# A nanobody against Shewanella RuvC

This site on the crossover junction endodeoxyribonuclease RuvC from Shewanella sp. poses a problem of mixed chemistry. Leucines and tyrosines lie among glutamines and polar backbone groups, so a binder must cover greasy surface without stranding groups that need hydrogen bonds. All structures and outcomes here are computed rather than measured, and real binding may differ.

Target sequence: MAIILGVDPGSRITGYGVIQCLGRQQLYLGSGCIRTSGEDLPLRLKQIFDGISEIIRQYQPDEFAIERVFLAKNADSALKLGQARGAAIVAATVANLPVAEYSATQIKNAVVGTGRAKKEQVQHMIQQLLKLPAAPQADAADALGVAVCHYHTNQSLVALSGRATTRTYGRYR

Starting nanobody (VHH): QVQLQESGGGLVQAGGSLRLSCAASGNTDSIKAMGWYRQAPGKEREFVAAINWLGSTLYADSVKGRFTISRDNAKNTVYLQMNSLKPEDTAVYYCASMNLAYWGQGTQVTVSS

Predicted structure:
Amino acid sequence: MAIILGVDPGSRITGYGVIQCLGRQQLYLGSGCIRTSGEDLPLRLKQIFDGISEIIRQYQPDEFAIERVFLAKNADSALKLGQARGAAIVAATVANLPVAEYSATQIKNAVVGTGRAKKEQVQHMIQQLLKLPAAPQADAADALGVAVCHYHTNQSLVALSGRATTRTYGRYR
Amino acid sequence: QVQLQESGGGLVQAGGSLRLSCAASGNTDSIKAMGWYRQAPGKEREFVAAINWLGSTLYADSVKGRFTISRDNAKNTVYLQMNSLKPEDTAVYYCASMNLAYWGQGTQVTVSS
Repeated sequence: MAIILGVDPGSRITGYGVIQCLGRQQLYLGSGCIRTSGEDLPLRLKQIFDGISEIIRQYQPDEFAIERVFLAKNADSALKLGQARGAAIVAATVANLPVAEYSATQIKNAVVGTGRAKKEQVQHMIQQLLKLPAAPQADAADALGVAVCHYHTNQSLVALSGRATTRTYGRYR
Repeated sequence: QVQLQESGGGLVQAGGSLRLSCAASGNTDSIKAMGWYRQAPGKEREFVAAINWLGSTLYADSVKGRFTISRDNAKNTVYLQMNSLKPEDTAVYYCASMNLAYWGQGTQVTVSS
């Protein structure tokens, strides 16, 4: 059994999703967005760090998973996204959480069964899997997809090896 | 900030039933899920069942089909209906918030053969 925090990073909007998993069962715990304000990038990065740190305090996750981003429209956007990702990862590392990273293709494969899935297909499947009464906000849904991807990936590896490849950690308190 | 109080434990014969209650008080708006854990003497505490604020549930394999978790929004109370009880269900049962910040004191369940 594990509580997983998934994150969809963004310099303006960072999505998060939290699930609890046991066997084939997944329980939705919460999701939302950290929205940054102002023009000052260092302060926006601090807002991301503080927001993720607060989510970690509230949900006490055992594991942290974040979307890996390879492509951006231009170099400036790529740098800002990388910095936002870094802020979120540092928050997890300060909390002594193991960090896993997944590509968009890995997330789509795990949630929908095809790496070519459209965003709406991933969001729809997340709503179904977690039994949500309405679709969550898009960035929050994407973050939940990261968490689901993380769980399914580790569950498959455990089945293949007969051993957990993601260590079960007692939460550090 | 939040207090959890269990009730409903006791002694019951194998095959019998008990219903546990966990009443939450204080600042309960921040609690998005609650659950039950149990600890037998000399064993590690183990997960039993959980329910979120949307009514979705999660069960340990050892209790599926025998135990049912439910909630009453008006009373801020979560219930564990335990049916077809076995001697191996004997333990102290704890109610907890799923962020594990808040725990009840525990209630003893003893199942005799």

Numbering is sequential along each chain and follows no antibody scheme. Each design adds substitutions to the best design so far.

At the start, the binder's CDR2 lies against target residues from Gln20 to Tyr28 and reaches Pro133. Its framework Phe47 rests on target Met1 and Leu22, and its CDR3 Asn99 on target Tyr59.

1. The substitution is N52F, and predicted affinity worsens sharply. In CDR2, Asn52 rests against target Leu27 and hydrogen-bonds to the backbone of Tyr28. Phenylalanine is larger and cannot make that bond, which may be why the variant has no reliable placement on the target.

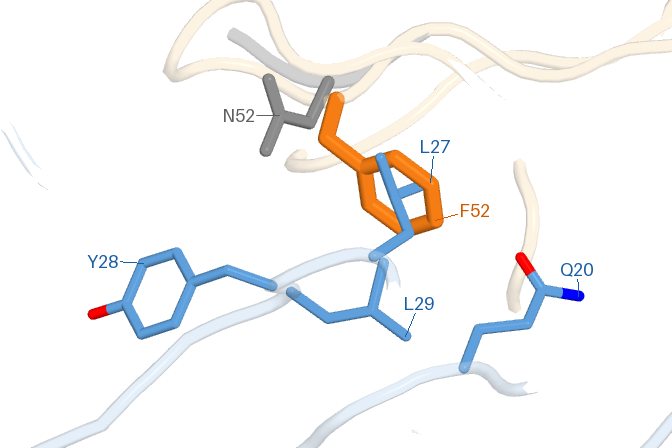
N52F laid onto the earlier design's pose, with the old side chain gray, the new one orange, and target Gln20, Leu27, Tyr28 and Leu29 blue. Each close-up shows one of several predicted models, with close polar atoms joined by dashes; only those that persist from model to model count as bonds in the text.

2. The variant with N52A and L100A is expected to bind less tightly than the best design so far. Its position on the target is uncertain. Alanine gives up the Asn52 hydrogen bond, a plausible cause since Leu100 in CDR3 has no consistent target contact, but the two effects cannot be separated.

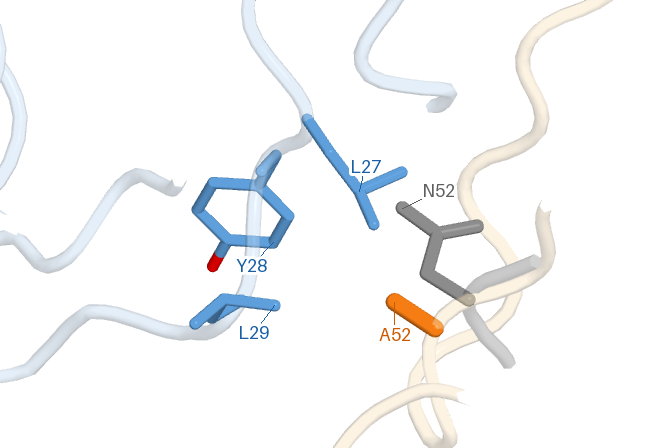
N52A beside target Leu27, Tyr28 and Leu29.

3. The binder bearing N52E and Y59I is predicted to stick far less well. No dependable pose emerges. Glutamate brings a charge beside target Leu27 and lacks asparagine's hydrogen-bond donor. Binder Tyr59 bonds to target Gln25 through its backbone, which isoleucine could in principle preserve, though either substitution may contribute.

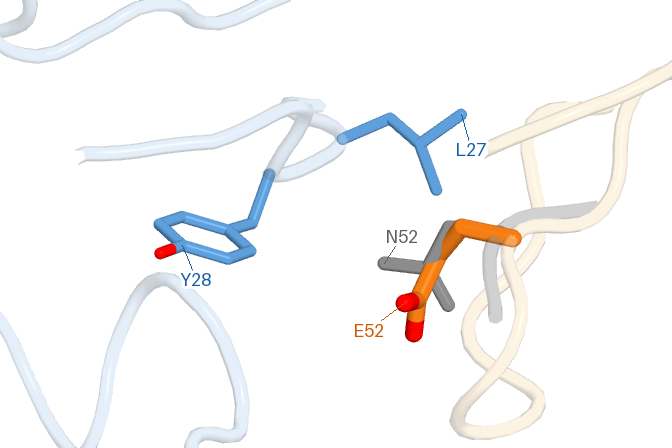
N52E laid onto the earlier design's pose, with target Leu27 and Tyr28.

4. Here L54T is examined, and modelled binding is greatly diminished. Leu54 in CDR2 nestles against the rings of target Tyr28 and Pro133. Shorter, more polar threonine probably covers them poorly, and the variant finds no convincing fit.

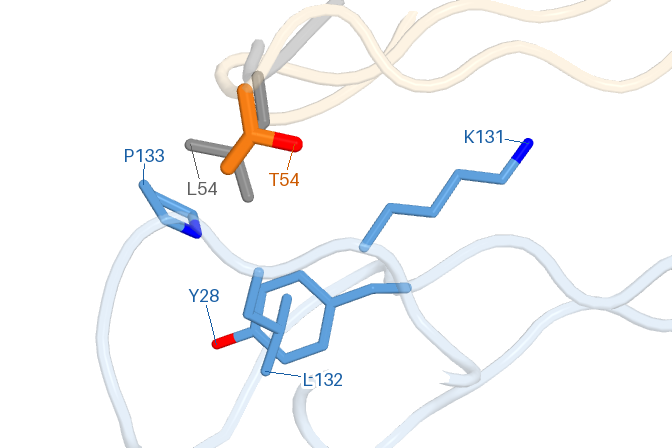
L54T with target Tyr28, Lys131, Leu132 and Pro133.

5. The K32I variant's predicted engagement with the target fades markedly. Lys32 in CDR1 only grazes target Leu29 and Tyr59, yet with isoleucine the binder cannot be placed reliably. Such light contacts do not explain so large a loss.

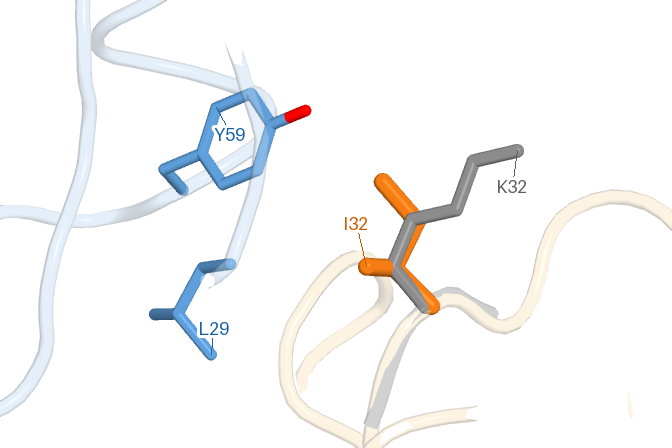
K32I laid onto the earlier design's pose, near target Leu29 and Tyr59.

6. Judged against the starting design, still the best so far, the M98V variant's computed hold is far firmer. Met98 in CDR3 only brushes target Ile3 and Gln20. Valine sits against target Leu29, and binder Trp53 gains contact with the same leucine. A compact, branched side chain may let both loops settle around this hydrophobic spot. M98V is carried forward.

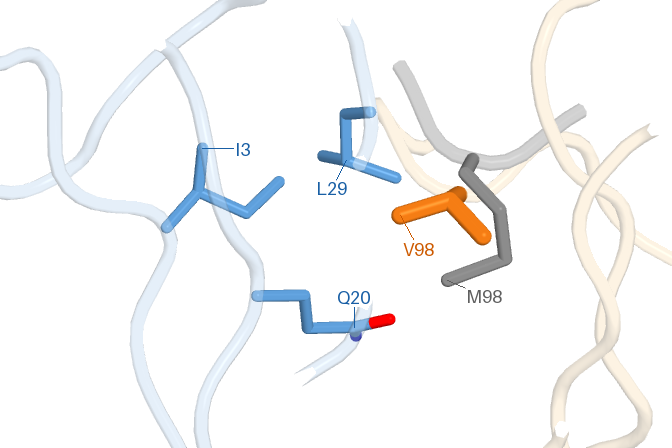
M98V with target Ile3, Gln20 and Leu29.

7. The substitution is S56A, and predicted affinity worsens. Ser56 in CDR2 lightly touches target Leu27, Lys131 and Leu130, whereas alanine keeps only the touch on Leu27. The hydroxyl may offer a weak polar interaction near Leu130 and Lys131 that a methyl group cannot.

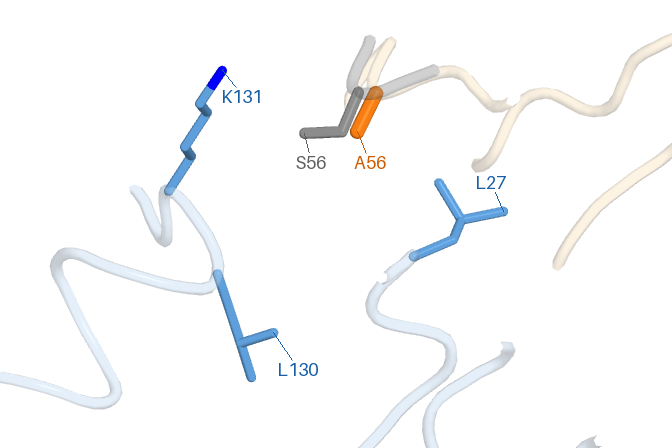
S56A near target Leu27, Leu130 and Lys131.

8. The S56M variant is expected to bind much less tightly than the best design so far. Serine's light contacts give way to an uncertain pose. Methionine is long and nonpolar, and probably suits the space beside the backbone of target Leu130 and Lys131 poorly.

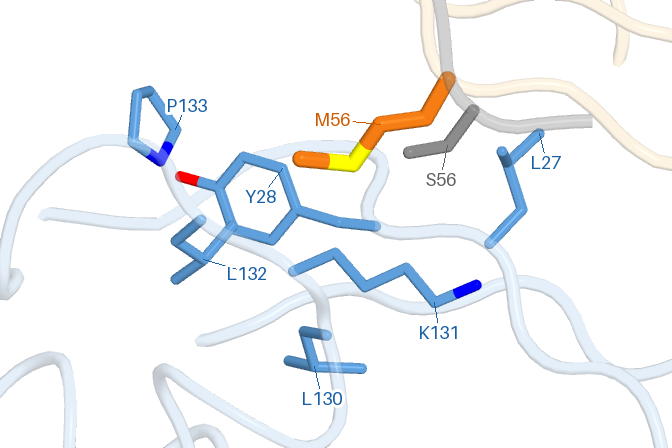
S56M with target Leu27, Tyr28 and Leu130 through Pro133.

9. The binder bearing T57N is predicted to stick about as well as the best design so far. Either residue at this CDR2 position merely skims target Gln25 and Leu27. Binder Leu58 loses its contact with target Leu22 at no evident cost. Thr57 stays.

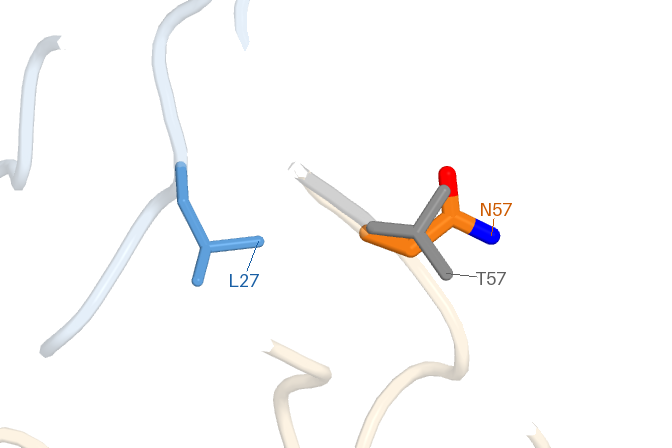
T57N beside target Leu27.

10. Here L58F and Y59S are examined together, and modelled binding falls steeply. Leu58 in CDR2 fits among target Gln20, Leu22, Gln25 and Leu27, next to the backbone bond from binder Tyr59 to target Gln25. The variant has no trustworthy pose. A rigid ring may crowd the site, or serine may leave the backbone less well supported.

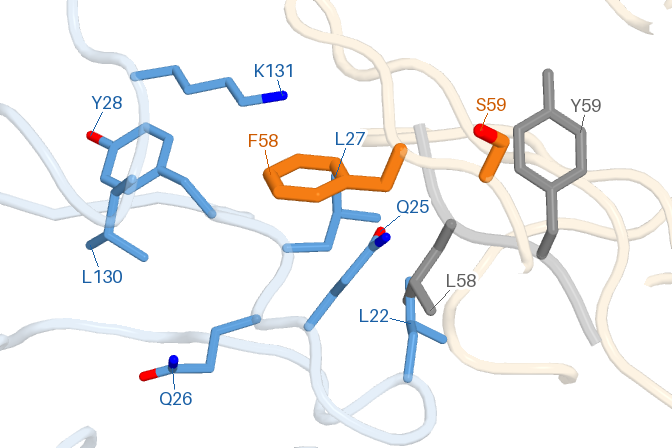
L58F and Y59S with target Leu22, Gln25 through Tyr28, Leu130 and Lys131.

11. The S56P variant's predicted engagement weakens greatly. Serine's touches on target Leu27, Leu130 and Lys131 are replaced by no clear binding arrangement. Proline removes the hydroxyl and restricts the backbone, so it may distort CDR2.

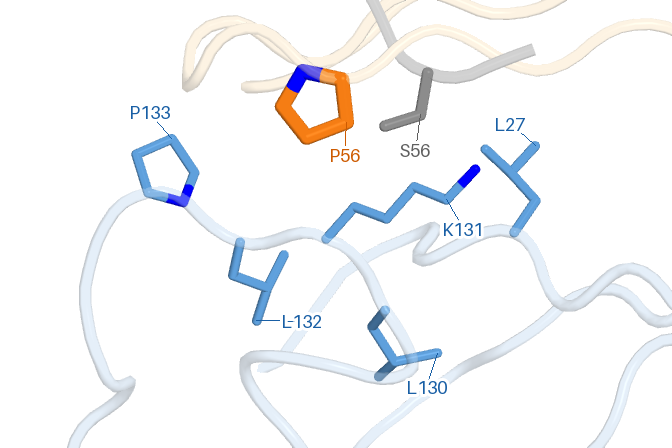
S56P near target Leu27 and Leu130 through Pro133.

12. Judged against the best design so far, the L58I variant's computed hold is firmer. Isoleucine keeps leucine's contacts with target Gln20, Gln25 and Leu27 and gives up Leu22. Branching nearer the backbone may fit these strands better, although the contacts alone do not explain the gain. L58I is kept alongside M98V.

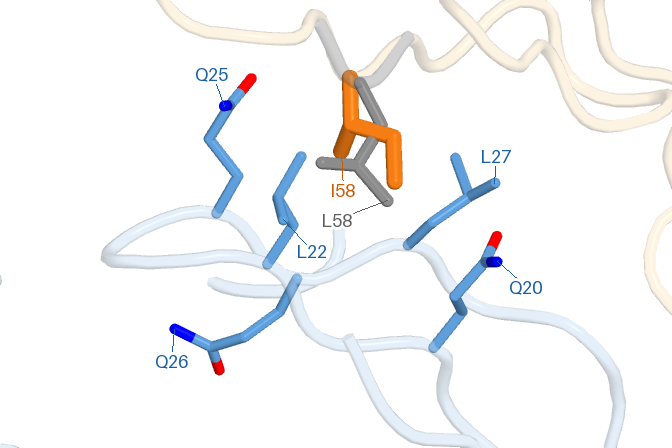
L58I among target Gln20, Leu22, Gln25, Gln26 and Leu27.

13. The substitution is Y59W, and predicted affinity is about maintained. Tryptophan keeps the hydrogen bond to target Gln25, as suits an interaction made by the binder's backbone. Binder Val98 gains contact with target Gln20 without clear benefit, and the binder retains Tyr59.

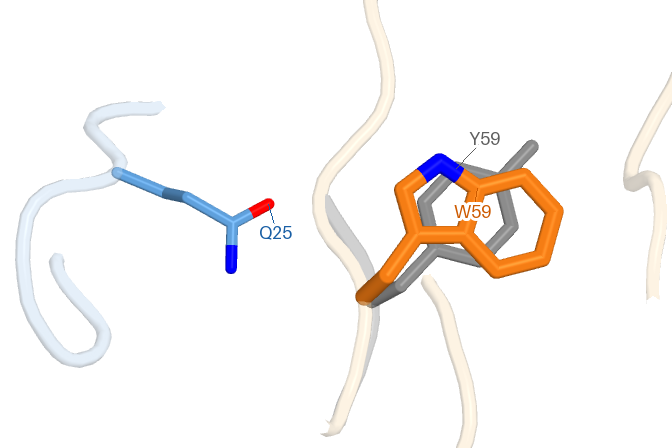
Y59W beside target Gln25.

14. The variant with K32S and I58N is expected to bind far less tightly. In the best design so far, Lys32 now leans on target Tyr59, while Ile58 covers target Gln20, Gln25 and Leu27. Serine shortens one side chain and asparagine makes the other polar. Either could account for the lack of a settled pose.

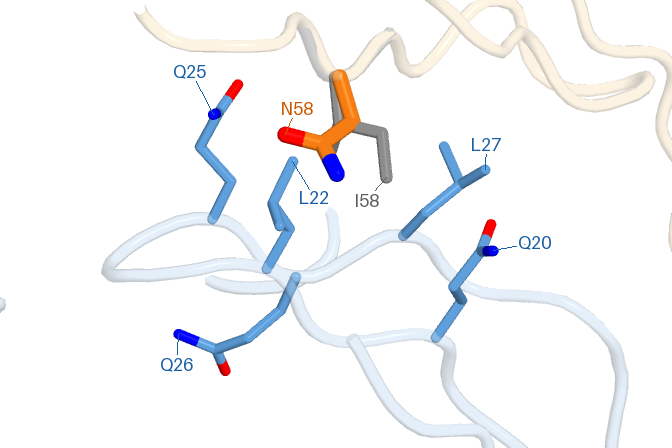
I58N laid onto the earlier design's pose, with target Gln20, Leu22 and Gln25 through Leu27.

15. The binder bearing V98P is predicted to stick much less well. Valine lies against target Leu29, whereas the proline variant cannot be positioned with confidence. Proline is also compact and nonpolar, so its constraint on the CDR3 backbone is the likelier problem.

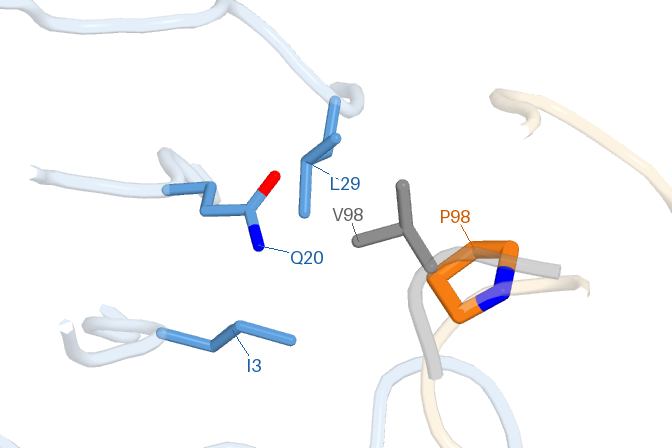
V98P laid onto the earlier design's pose, with target Ile3, Gln20 and Leu29.

16. Here I51T and I58V are examined, and modelled binding is greatly reduced. Position 51 in CDR2 only grazes target Leu27 before and after. Val58 keeps target Gln25 and Leu27 but loses Gln20. New contacts from binder Tyr37 to target Met1 and binder Val98 to target Gln20 do not compensate. Valine may be too short, or threonine may weaken the loop's internal support.

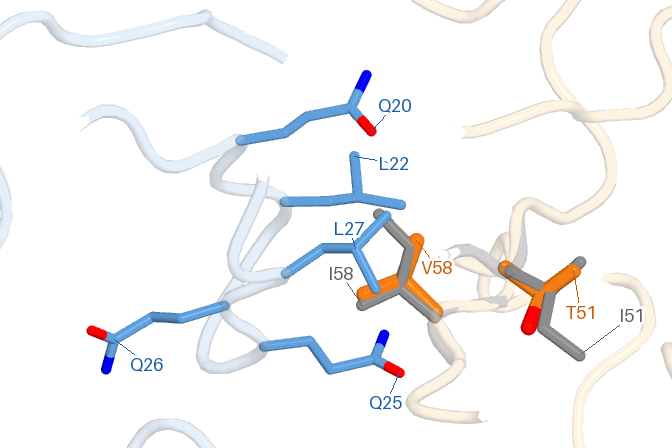
I58V and I51T with target Gln20, Leu22 and Gln25 through Leu27.

17. With W53R and S56N, predicted engagement intensifies. In CDR2, Trp53 lies against target Tyr28 and Leu29, while arginine makes no lasting contact. Asn56 goes beyond serine's light touches, hydrogen-bonding to the backbone of target Leu130 and Lys131 and resting against Lys131. These bonds plausibly outweigh the lost tryptophan contacts, though neither substitution is tested alone. Both are carried forward.

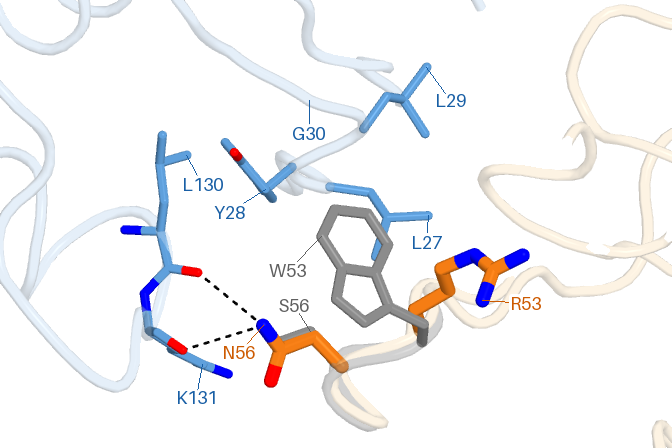
S56N and W53R with target Leu27 through Gly30, Leu130 and Lys131.

18. Judged against the best design so far, the variant with A50Y and N52W has a far looser computed hold. Ala50 in CDR2 sits just within reach of target Gln20 and Leu27, and Asn52 bonds to the backbone of target Tyr28. Two large rings probably crowd this area and disrupt that bond, and no reliable pose results.

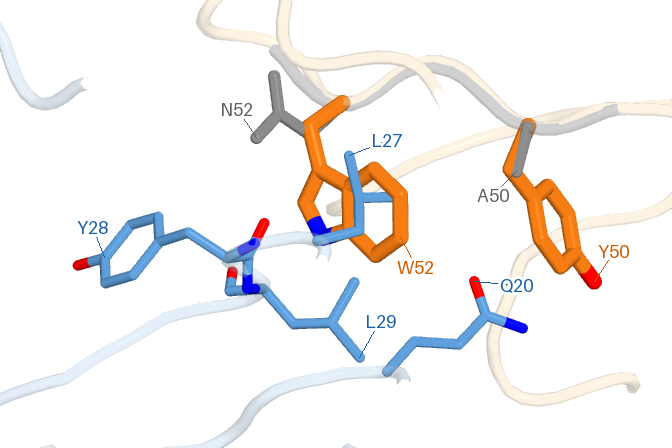
N52W and A50Y laid onto the earlier design's pose, with target Gln20 and Leu27 through Leu29.

The best design overall is design 17, which carries W53R, S56N, L58I and M98V. It is predicted to bind far better than the start, and its interface is modelled with confidence.

Final sequence: QVQLQESGGGLVQAGGSLRLSCAASGNTDSIKAMGWYRQAPGKEREFVAAINRLGNTIYADSVKGRFTISRDNAKNTVYLQMNSLKPEDTAVYYCASVNLAYWGQGTQVTVSS

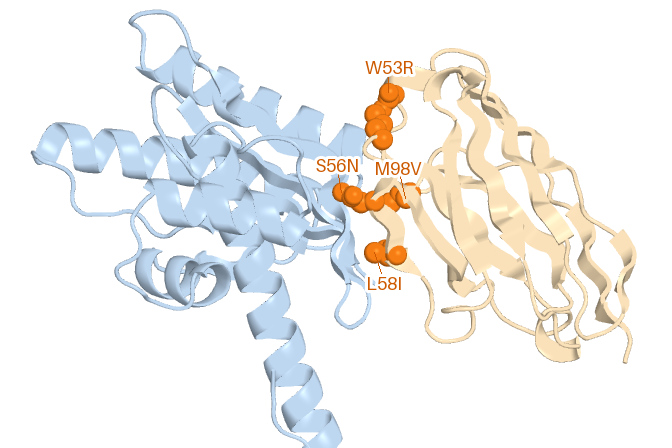
The final complex, with the target pale blue, the binder pale orange, and side chains that differ from the start as orange spheres.

Against this target, the predictions favor a CDR2 that combines small amides bonding to the target's backbone with medium-sized aliphatic side chains. Asn52 serves target Tyr28, and Asn56 serves target Leu130 and Lys131. Leu54 covers target Tyr28, Leu132 and Pro133, while Ile58 covers target Gln20, Gln25 and Leu27. Binder position 59 bonds through its backbone and accepts tyrosine or tryptophan.

Outside CDR2, the predictions favor compact Val98 against target Ile3, Gln20 and Leu29, and keeping Lys32 beside target Tyr59. Binder Phe47 covers target Met1 and Leu22, and binder Asn99 bonds to the backbone of target Gln58, though neither position is varied. The changes to avoid, some seen only in pairs, are aromatic bulk at binder positions 50, 52 and 58, a charge at 52, shorter or polar residues at 54 and 58, nonpolar residues at 56, and proline at 56 or 98.